Substitutions in a nanobody modelled against RlpA

The starting design was a 116-residue nanobody (VHH), modelled on the probable endolytic peptidoglycan transglycosylase RlpA from the Cyanobacteriota/Melainabacteria group, possibly on just one domain of it. All structures and effects on binding described here came from computational prediction, and none was measured at the bench.

Target sequence: MLKTIGTTFSAAFLCTTLAVVSAIASPTVKDFSGNADYYANCYHGKKTASGALHDKTKFMAAHRTLPFGTKVRITHRKTKKQCVVVINDRGPFTADRVIDVSYAAAQELGIVSGSKMVDCEVIAED

Starting design: EVQLQASGGGLVQAGGSLRLSCAASRSLSSFYSTGWYRQAPGKQRELVASILDSGTAFYPDSVKGRFAISRDNAENTVYLQMNSLKPEDTAVYYCNTNNRRGDEFWGQGTQVTVSS

Here is the predicted structure of the unmutated complex.
Amino acid sequence: MLKTIGTTFSAAFLCTTLAVVSAIASPTVKDFSGNADYYANCYHGKKTASGALHDKTKFMAAHRTLPFGTKVRITHRKTKKQCVVVINDRGPFTADRVIDVSYAAAQELGIVSGSKMVDCEVIAED
Amino acid sequence: EVQLQASGGGLVQAGGSLRLSCAASRSLSSFYSTGWYRQAPGKQRELVASILDSGTAFYPDSVKGRFAISRDNAENTVYLQMNSLKPEDTAVYYCNTNNRRGDEFWGQGTQVTVSS
Repeated sequence: MLKTIGTTFSAAFLCTTLAVVSAIASPTVKDFSGNADYYANCYHGKKTASGALHDKTKFMAAHRTLPFGTKVRITHRKTKKQCVVVINDRGPFTADRVIDVSYAAAQELGIVSGSKMVDCEVIAED
Repeated sequence: EVQLQASGGGLVQAGGSLRLSCAASRSLSSFYSTGWYRQAPGKQRELVASILDSGTAFYPDSVKGRFAISRDNAENTVYLQMNSLKPEDTAVYYCNTNNRRGDEFWGQGTQVTVSS
């Protein structure tokens, strides 16, 4: 009885909150900030954790936990330069970096030299 | 909306040369970079060359010194000059491009066959 009543009550709750919660809440996905860096040249053409090849001329990135295919808008904190990258690799595995980007993304953001502090916005998936 | 037409493949003797073309249906200035990939039967696809809108080119070690990528904005075409061809270069070659918004486009493949 309690499971049946709980399921019915949860179904009604899910009917109202699922439409809102599923559309709004992705509790494991959030914006983040920190230092960015970029792939060394020797990684060009190497297989990433997703199985896709690293192409330093495409807007690609590594993140520790974001799903592969996630789009992230990166904004340089000082200059406000922006680009959108697609997560296709894992890392960086050091506490001092939050994202590693392709060389193309690094050029667009202006982080090849100078300050590497960025703000990252995860673009919601459909 | 964006179409890429790869052409120029064919049969060539080992040591020979071939020039592939990737013609775009839109101005090349719309794209940040263009690349060439290849896939042989039973093998994984591999990157063989990339070129930025600045003209800067990149190559993996397997083709460096033998292949040269270039772009001609007047013709809306990116070229892959392949020299000193080896039988292991036999594959279907695909061109690919991306813009600054992260949109990616692929062309149809063109077959390259290098006979010993």

Residues are numbered sequentially along each chain, without an antibody numbering scheme. The nanobody sat over the target loop running from Asp55 to Lys58. Its CDR1 and CDR2 surrounded target Thr57, while CDR3 gathered around target Lys58 and reached Glu108 on a nearby helix. Binder framework residues also took part: Tyr37 hydrogen-bonded to target Asp55 and Lys58, and Leu47 lay against target His44, Gly45 and Asp55. Each variant was compared with the working design, meaning the best one up to that point.

Variant 1. E104Q, in CDR3, was predicted to be deleterious. Binder Glu104 had rested against target Lys58 and formed a salt bridge with it. With glutamine there, the nanobody could not be placed reliably. Glutamine keeps the shape of glutamate but lacks its charge, so the ion pair probably mattered.

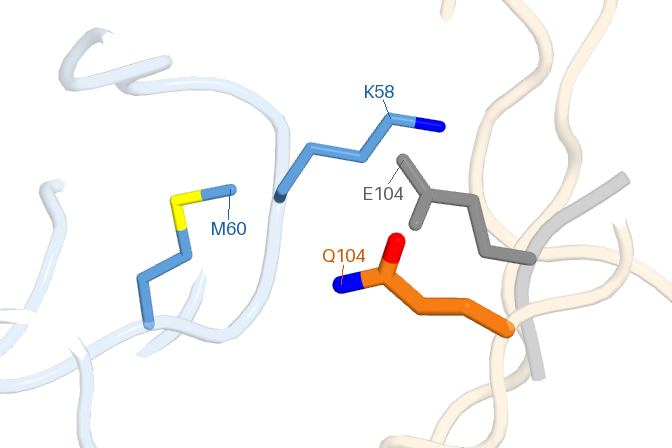
E104Q beside target Lys58 and Met60, with the old side chain in gray, the new one in orange and target residues in blue. Each close-up shows one of several predicted models, with close polar atoms joined by dashes; the description keeps to bonds found in a majority of the models.

Variant 2. N96I, also in CDR3, was expected to hurt. The amide of binder Asn96 had hydrogen-bonded to target Lys58, and the variant had no dependable binding orientation. Isoleucine cannot accept that bond and would likely leave the lysine's charged tip beside hydrocarbon.

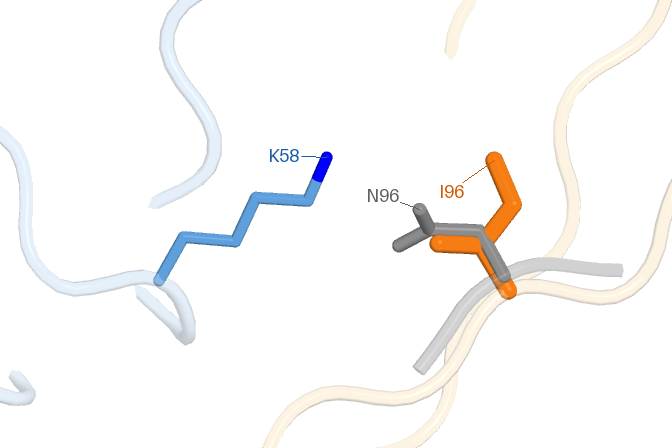
N96I with target Lys58.

Variant 3. With S50K in CDR2, the nanobody was predicted to bind worse. Binder Ser50 had hydrogen-bonded to target Asp55 while touching Thr57. Lysine could in principle pair with the aspartate, but no convincing complex emerged. Its long chain may not fit there, and it would bring positive charge near target Lys58.

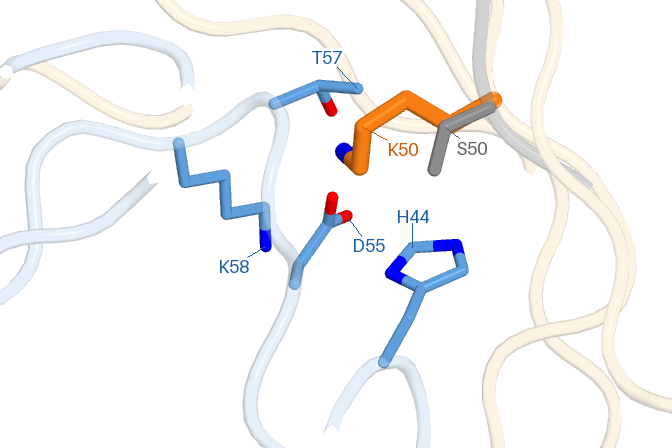
S50K laid onto the earlier design's pose, with target His44, Asp55, Thr57 and Lys58.

Variant 4. The CDR1 substitution Y32F was predicted to be deleterious. Binder Tyr32 had lain against target Thr57, Phe59 and Ala104 and hydrogen-bonded to Gln107. Phenylalanine removed only the hydroxyl, yet the placement became uncertain. This suggested that the site favors a ring able to hydrogen-bond.

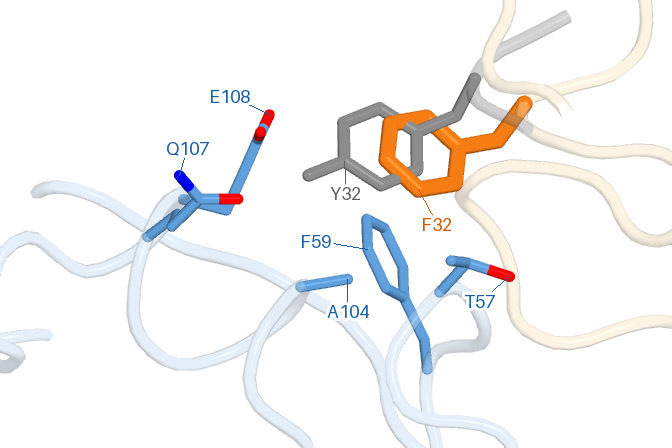
Y32F among target Thr57, Phe59, Ala104, Gln107 and Glu108.

Variant 5. S50L, in CDR2, was predicted to weaken binding. Leucine could not reproduce the hydrogen bond from binder Ser50 to target Asp55, and the model settled on no clear arrangement. Both a charged and a nonpolar larger residue had now lost to serine, pointing to a tight spot suited to a small hydroxyl side chain.

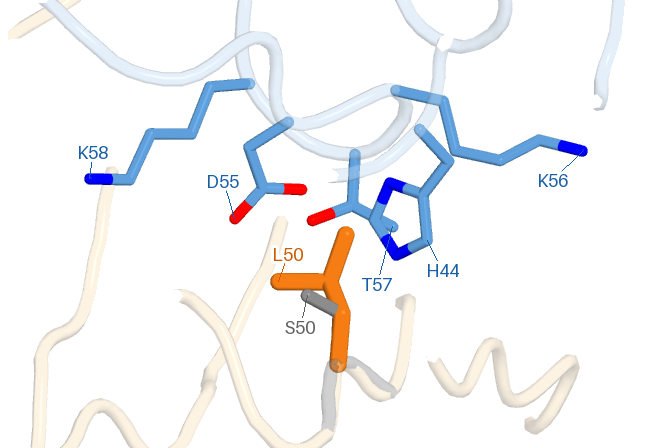
S50L superimposed on the earlier design's pose, near target His44, Asp55, Lys56, Thr57 and Lys58.

Variant 6. S33T, in CDR1, was expected to hurt. Binder Ser33 had nestled against target Thr57, hydrogen-bonding to both its side chain and its backbone. Threonine retained a hydroxyl, but the variant could not be positioned with confidence. The added methyl may have crowded the loop or turned the hydroxyl away.

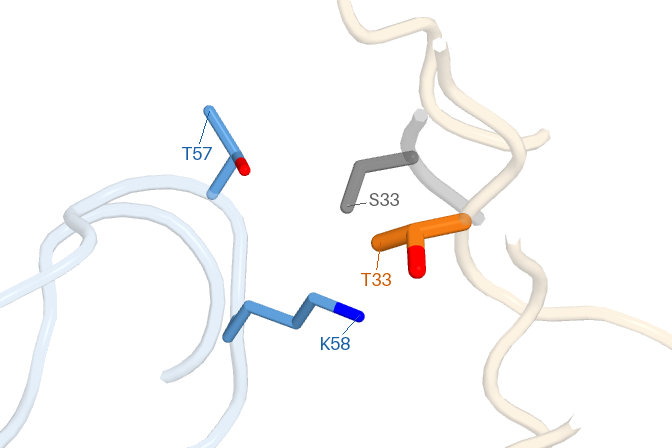
S33T next to target Thr57 and Lys58.

Variant 7. The CDR2 substitution S54D was predicted to be beneficial. Neither serine nor aspartate touched the target consistently. Elsewhere, hydrogen bonds were lost from binder Tyr37 to target Lys58 and from binder Ser50 to target Asp55. Negative charge might complement this lysine-rich surface at a distance, but the contacts did not explain the gain. S54D entered the working design.

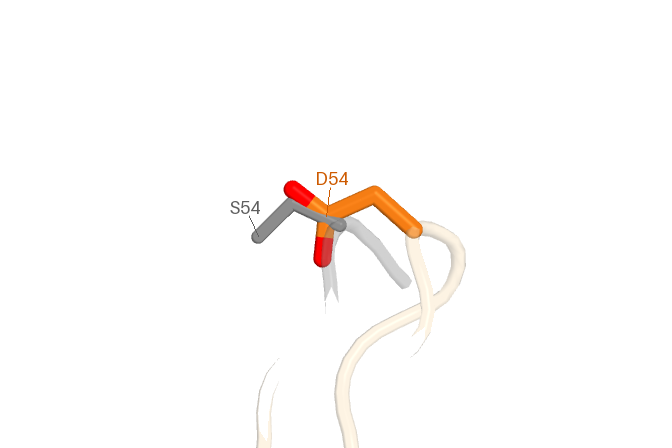
S54D, with no target residue close enough to be drawn.

Variant 8. With N98T in CDR3, binding was predicted to be worse. In the working design, binder Asn98 leaned on target Lys58 and hydrogen-bonded to the backbone of Thr57. Threonine left the complex poorly defined. It branches right next to the backbone, which may be awkward so near the target loop.

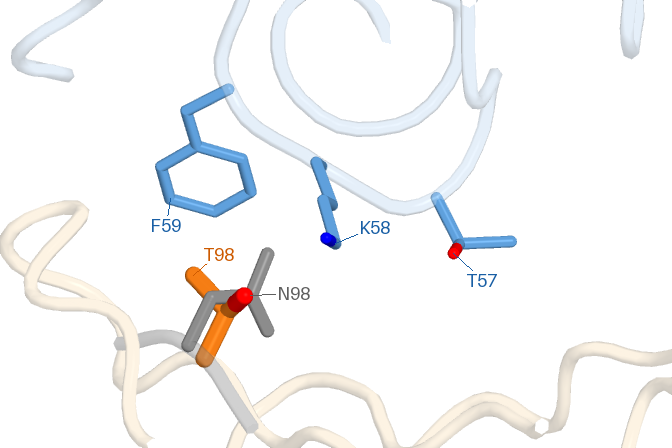
N98T facing target Thr57, Lys58 and Phe59.

Variant 9. N98A, at the same position, was expected to help. Alanine kept the contact with target Lys58 and gave up the bond to the Thr57 backbone, which therefore seemed dispensable. Binder Tyr37 regained its hydrogen bond to Lys58 while losing its packing there. Binder Arg101 gained a backbone hydrogen bond to target Lys71, although this brought their positive charges close. Binder Ser33 lost its bond to the Thr57 backbone, and binder Arg100 stopped packing against target Glu108. A small, unbranched residue may have let the surrounding side chains settle better. N98A was carried forward alongside S54D.

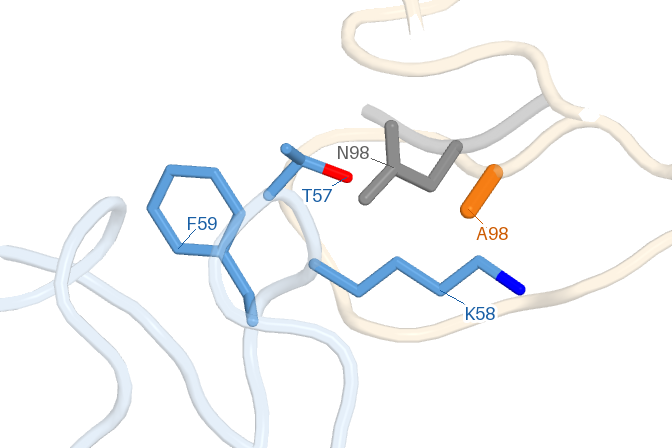
N98A with target Thr57, Lys58 and Phe59.

Variant 10. D103S, in CDR3, was predicted to be deleterious. Binder Asp103 had formed a salt bridge with target Lys71 while lying near the similarly charged Glu125. Serine removed that repulsion but offered Lys71 only a hydrogen bond. The ion pair was apparently worth more than the relief.

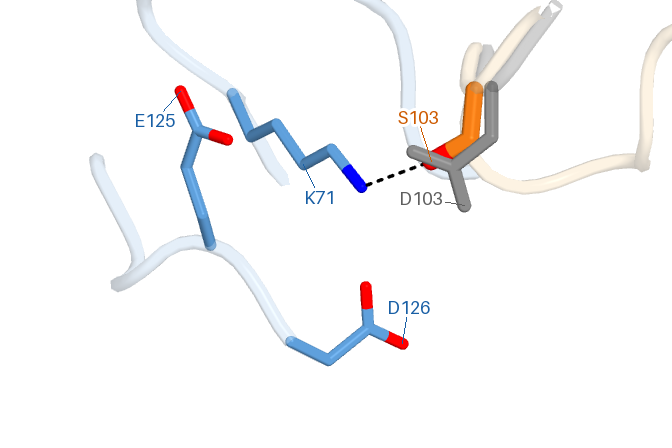
D103S near target Lys71, Glu125 and Asp126.

Variant 11. The nanobody was predicted to bind far worse with R100W in CDR3. Binder Arg100 had lain against target Phe59 and made a salt bridge with Glu108. Tryptophan might have suited the phenylalanine, but no trustworthy pose was found. Loss of the charge, the rigid bulk of the indole, or both could account for this.

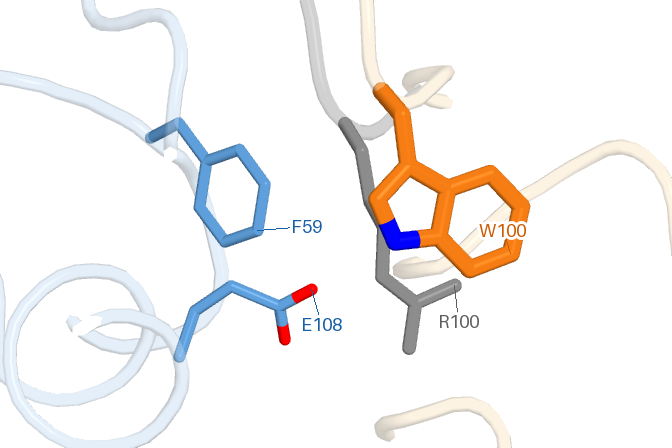
R100W beside target Phe59 and Glu108.

Variant 12. R101K, in CDR3, was expected to hurt. Binder Arg101 had formed salt bridges with target Glu125 and Asp126 and a backbone hydrogen bond to Lys71, despite the nearby positive charges of Lys71 and Arg73. Lysine merely grazed target Lys71 and Val84. Charge alone seemed insufficient, perhaps because arginine's longer reach and broad guanidinium group engage the acids more readily.

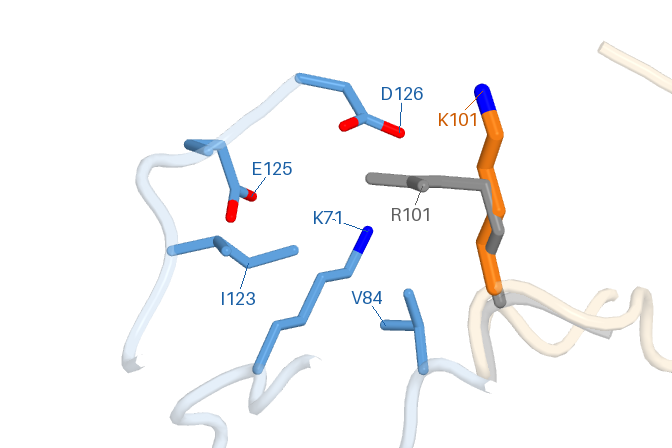
R101K with target Lys71, Val84, Ile123, Glu125 and Asp126.

Variant 13. R100Q, in CDR3, was predicted to be strongly deleterious. Glutamine could not replace the salt bridge from binder Arg100 to target Glu108, and the nanobody's position again became unreliable. Since a flexible polar residue and a bulky aromatic one both fared badly, the missing positive charge was the likeliest shared cause.

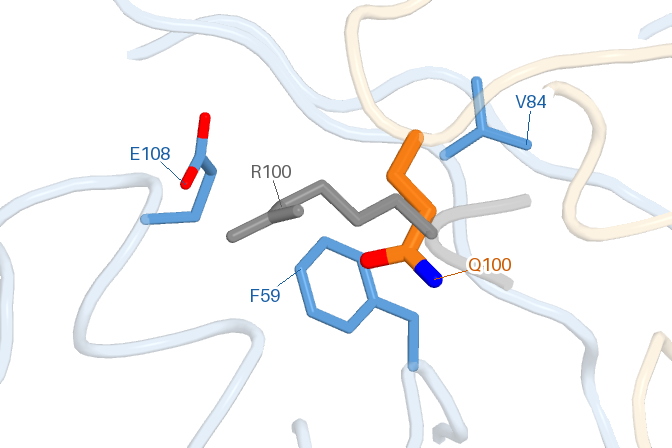
R100Q near target Phe59, Val84 and Glu108.

Variant 14. With Y32H in CDR1, the nanobody was predicted to bind better. By this stage, binder Tyr32 touched target Thr57, Phe59 and Ala104 but no longer bonded to Gln107. Histidine stayed against Phe59 and traded the other packing for a hydrogen bond to the Thr57 backbone. Unlike phenylalanine, it offered a polar ring, which may explain the difference, although the two were tried in different backgrounds. Elsewhere, binder Gln44 gained a hydrogen bond to target Lys47, binder Leu47 packed against target Asp55, and binder Leu52 met target Tyr103. Binder Arg101 lost its bond to target Lys71, along with its unfavorable closeness to Lys71 and Arg73. Y32H joined the working design.

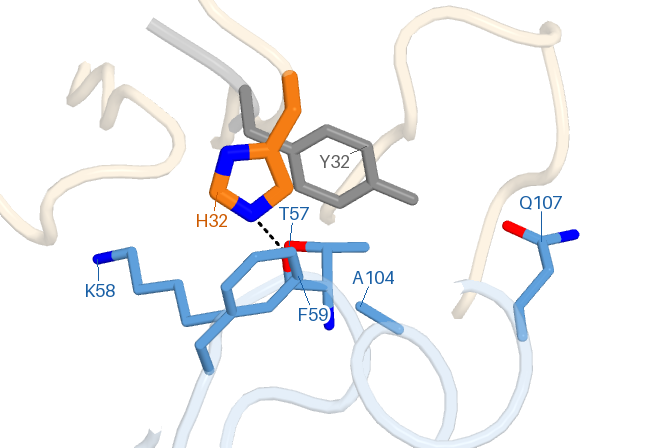
Y32H among target Thr57, Lys58, Phe59, Ala104 and Gln107.

Variant 15. A98D, in CDR3, was predicted to make binding much worse. Binder Ala98 had sat against target Lys58, and although aspartate might have paired with that lysine, no well-defined complex resulted. Binder Glu104 already served Lys58, so another acid may have been repelled or buried without a partner. Alanine had outperformed every larger residue tried here, consistent with limited room.

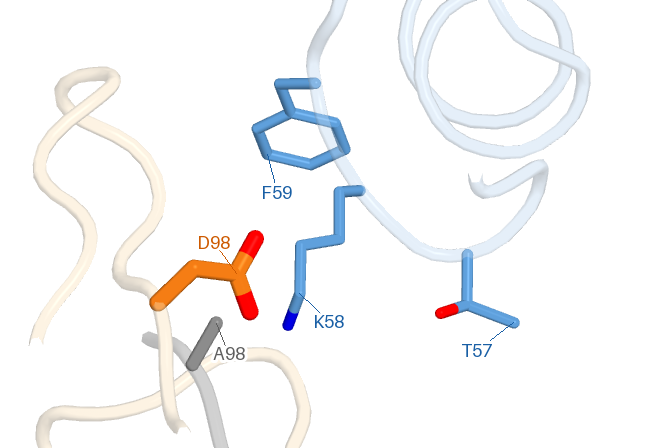
A98D facing target Thr57, Lys58 and Phe59.

The best design overall was Y32H/S54D/N98A, which was predicted to bind far better than the start.

Final design: EVQLQASGGGLVQAGGSLRLSCAASRSLSSFHSTGWYRQAPGKQRELVASILDDGTAFYPDSVKGRFAISRDNAENTVYLQMNSLKPEDTAVYYCNTANRRGDEFWGQGTQVTVSS

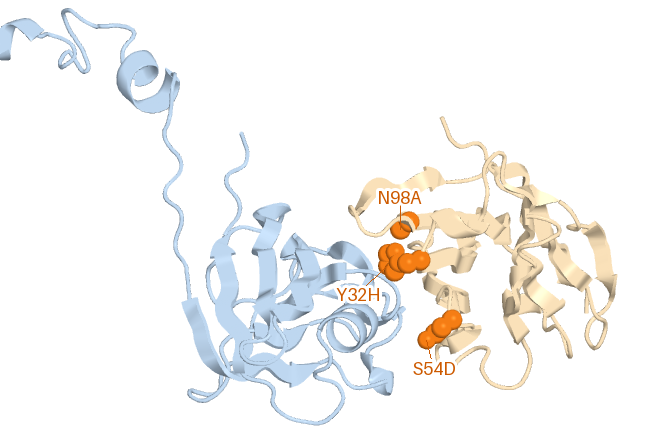
The whole final complex, with the target in pale blue, the binder in pale orange and the side chains that differ from the start as orange spheres.

Its interface was modelled with moderate confidence. Binder Asp54 now hydrogen-bonded to target Gln107, and the bond from binder Ser50 to target Asp55 was back. Binder Arg101 and Asp103 were no longer among the steady contacts, so their roles were less certain.

The predictions favored a binder that closely fits the target's Asp55 to Lys58 loop. Target Lys58 was best served by an acid at binder position 104, hydrogen-bonding partners at 96 and 37, and a small alanine at 98. Target Thr57 and Asp55 suited serines at binder positions 33 and 50, with the polar ring of binder His32 reaching the Thr57 backbone and Phe59. Target Glu108 called for arginine at binder position 100, and aspartate was preferred to serine at 54. Binder Leu47, Leu52 and Phe58 supplied the surrounding packing, though they were never varied. The predictions disfavored removing the charges at binder positions 100, 103 and 104, swapping arginine for lysine at 101, putting nonpolar residues at 32 or 96, and enlarging the small side chains at 33, 50 and 98.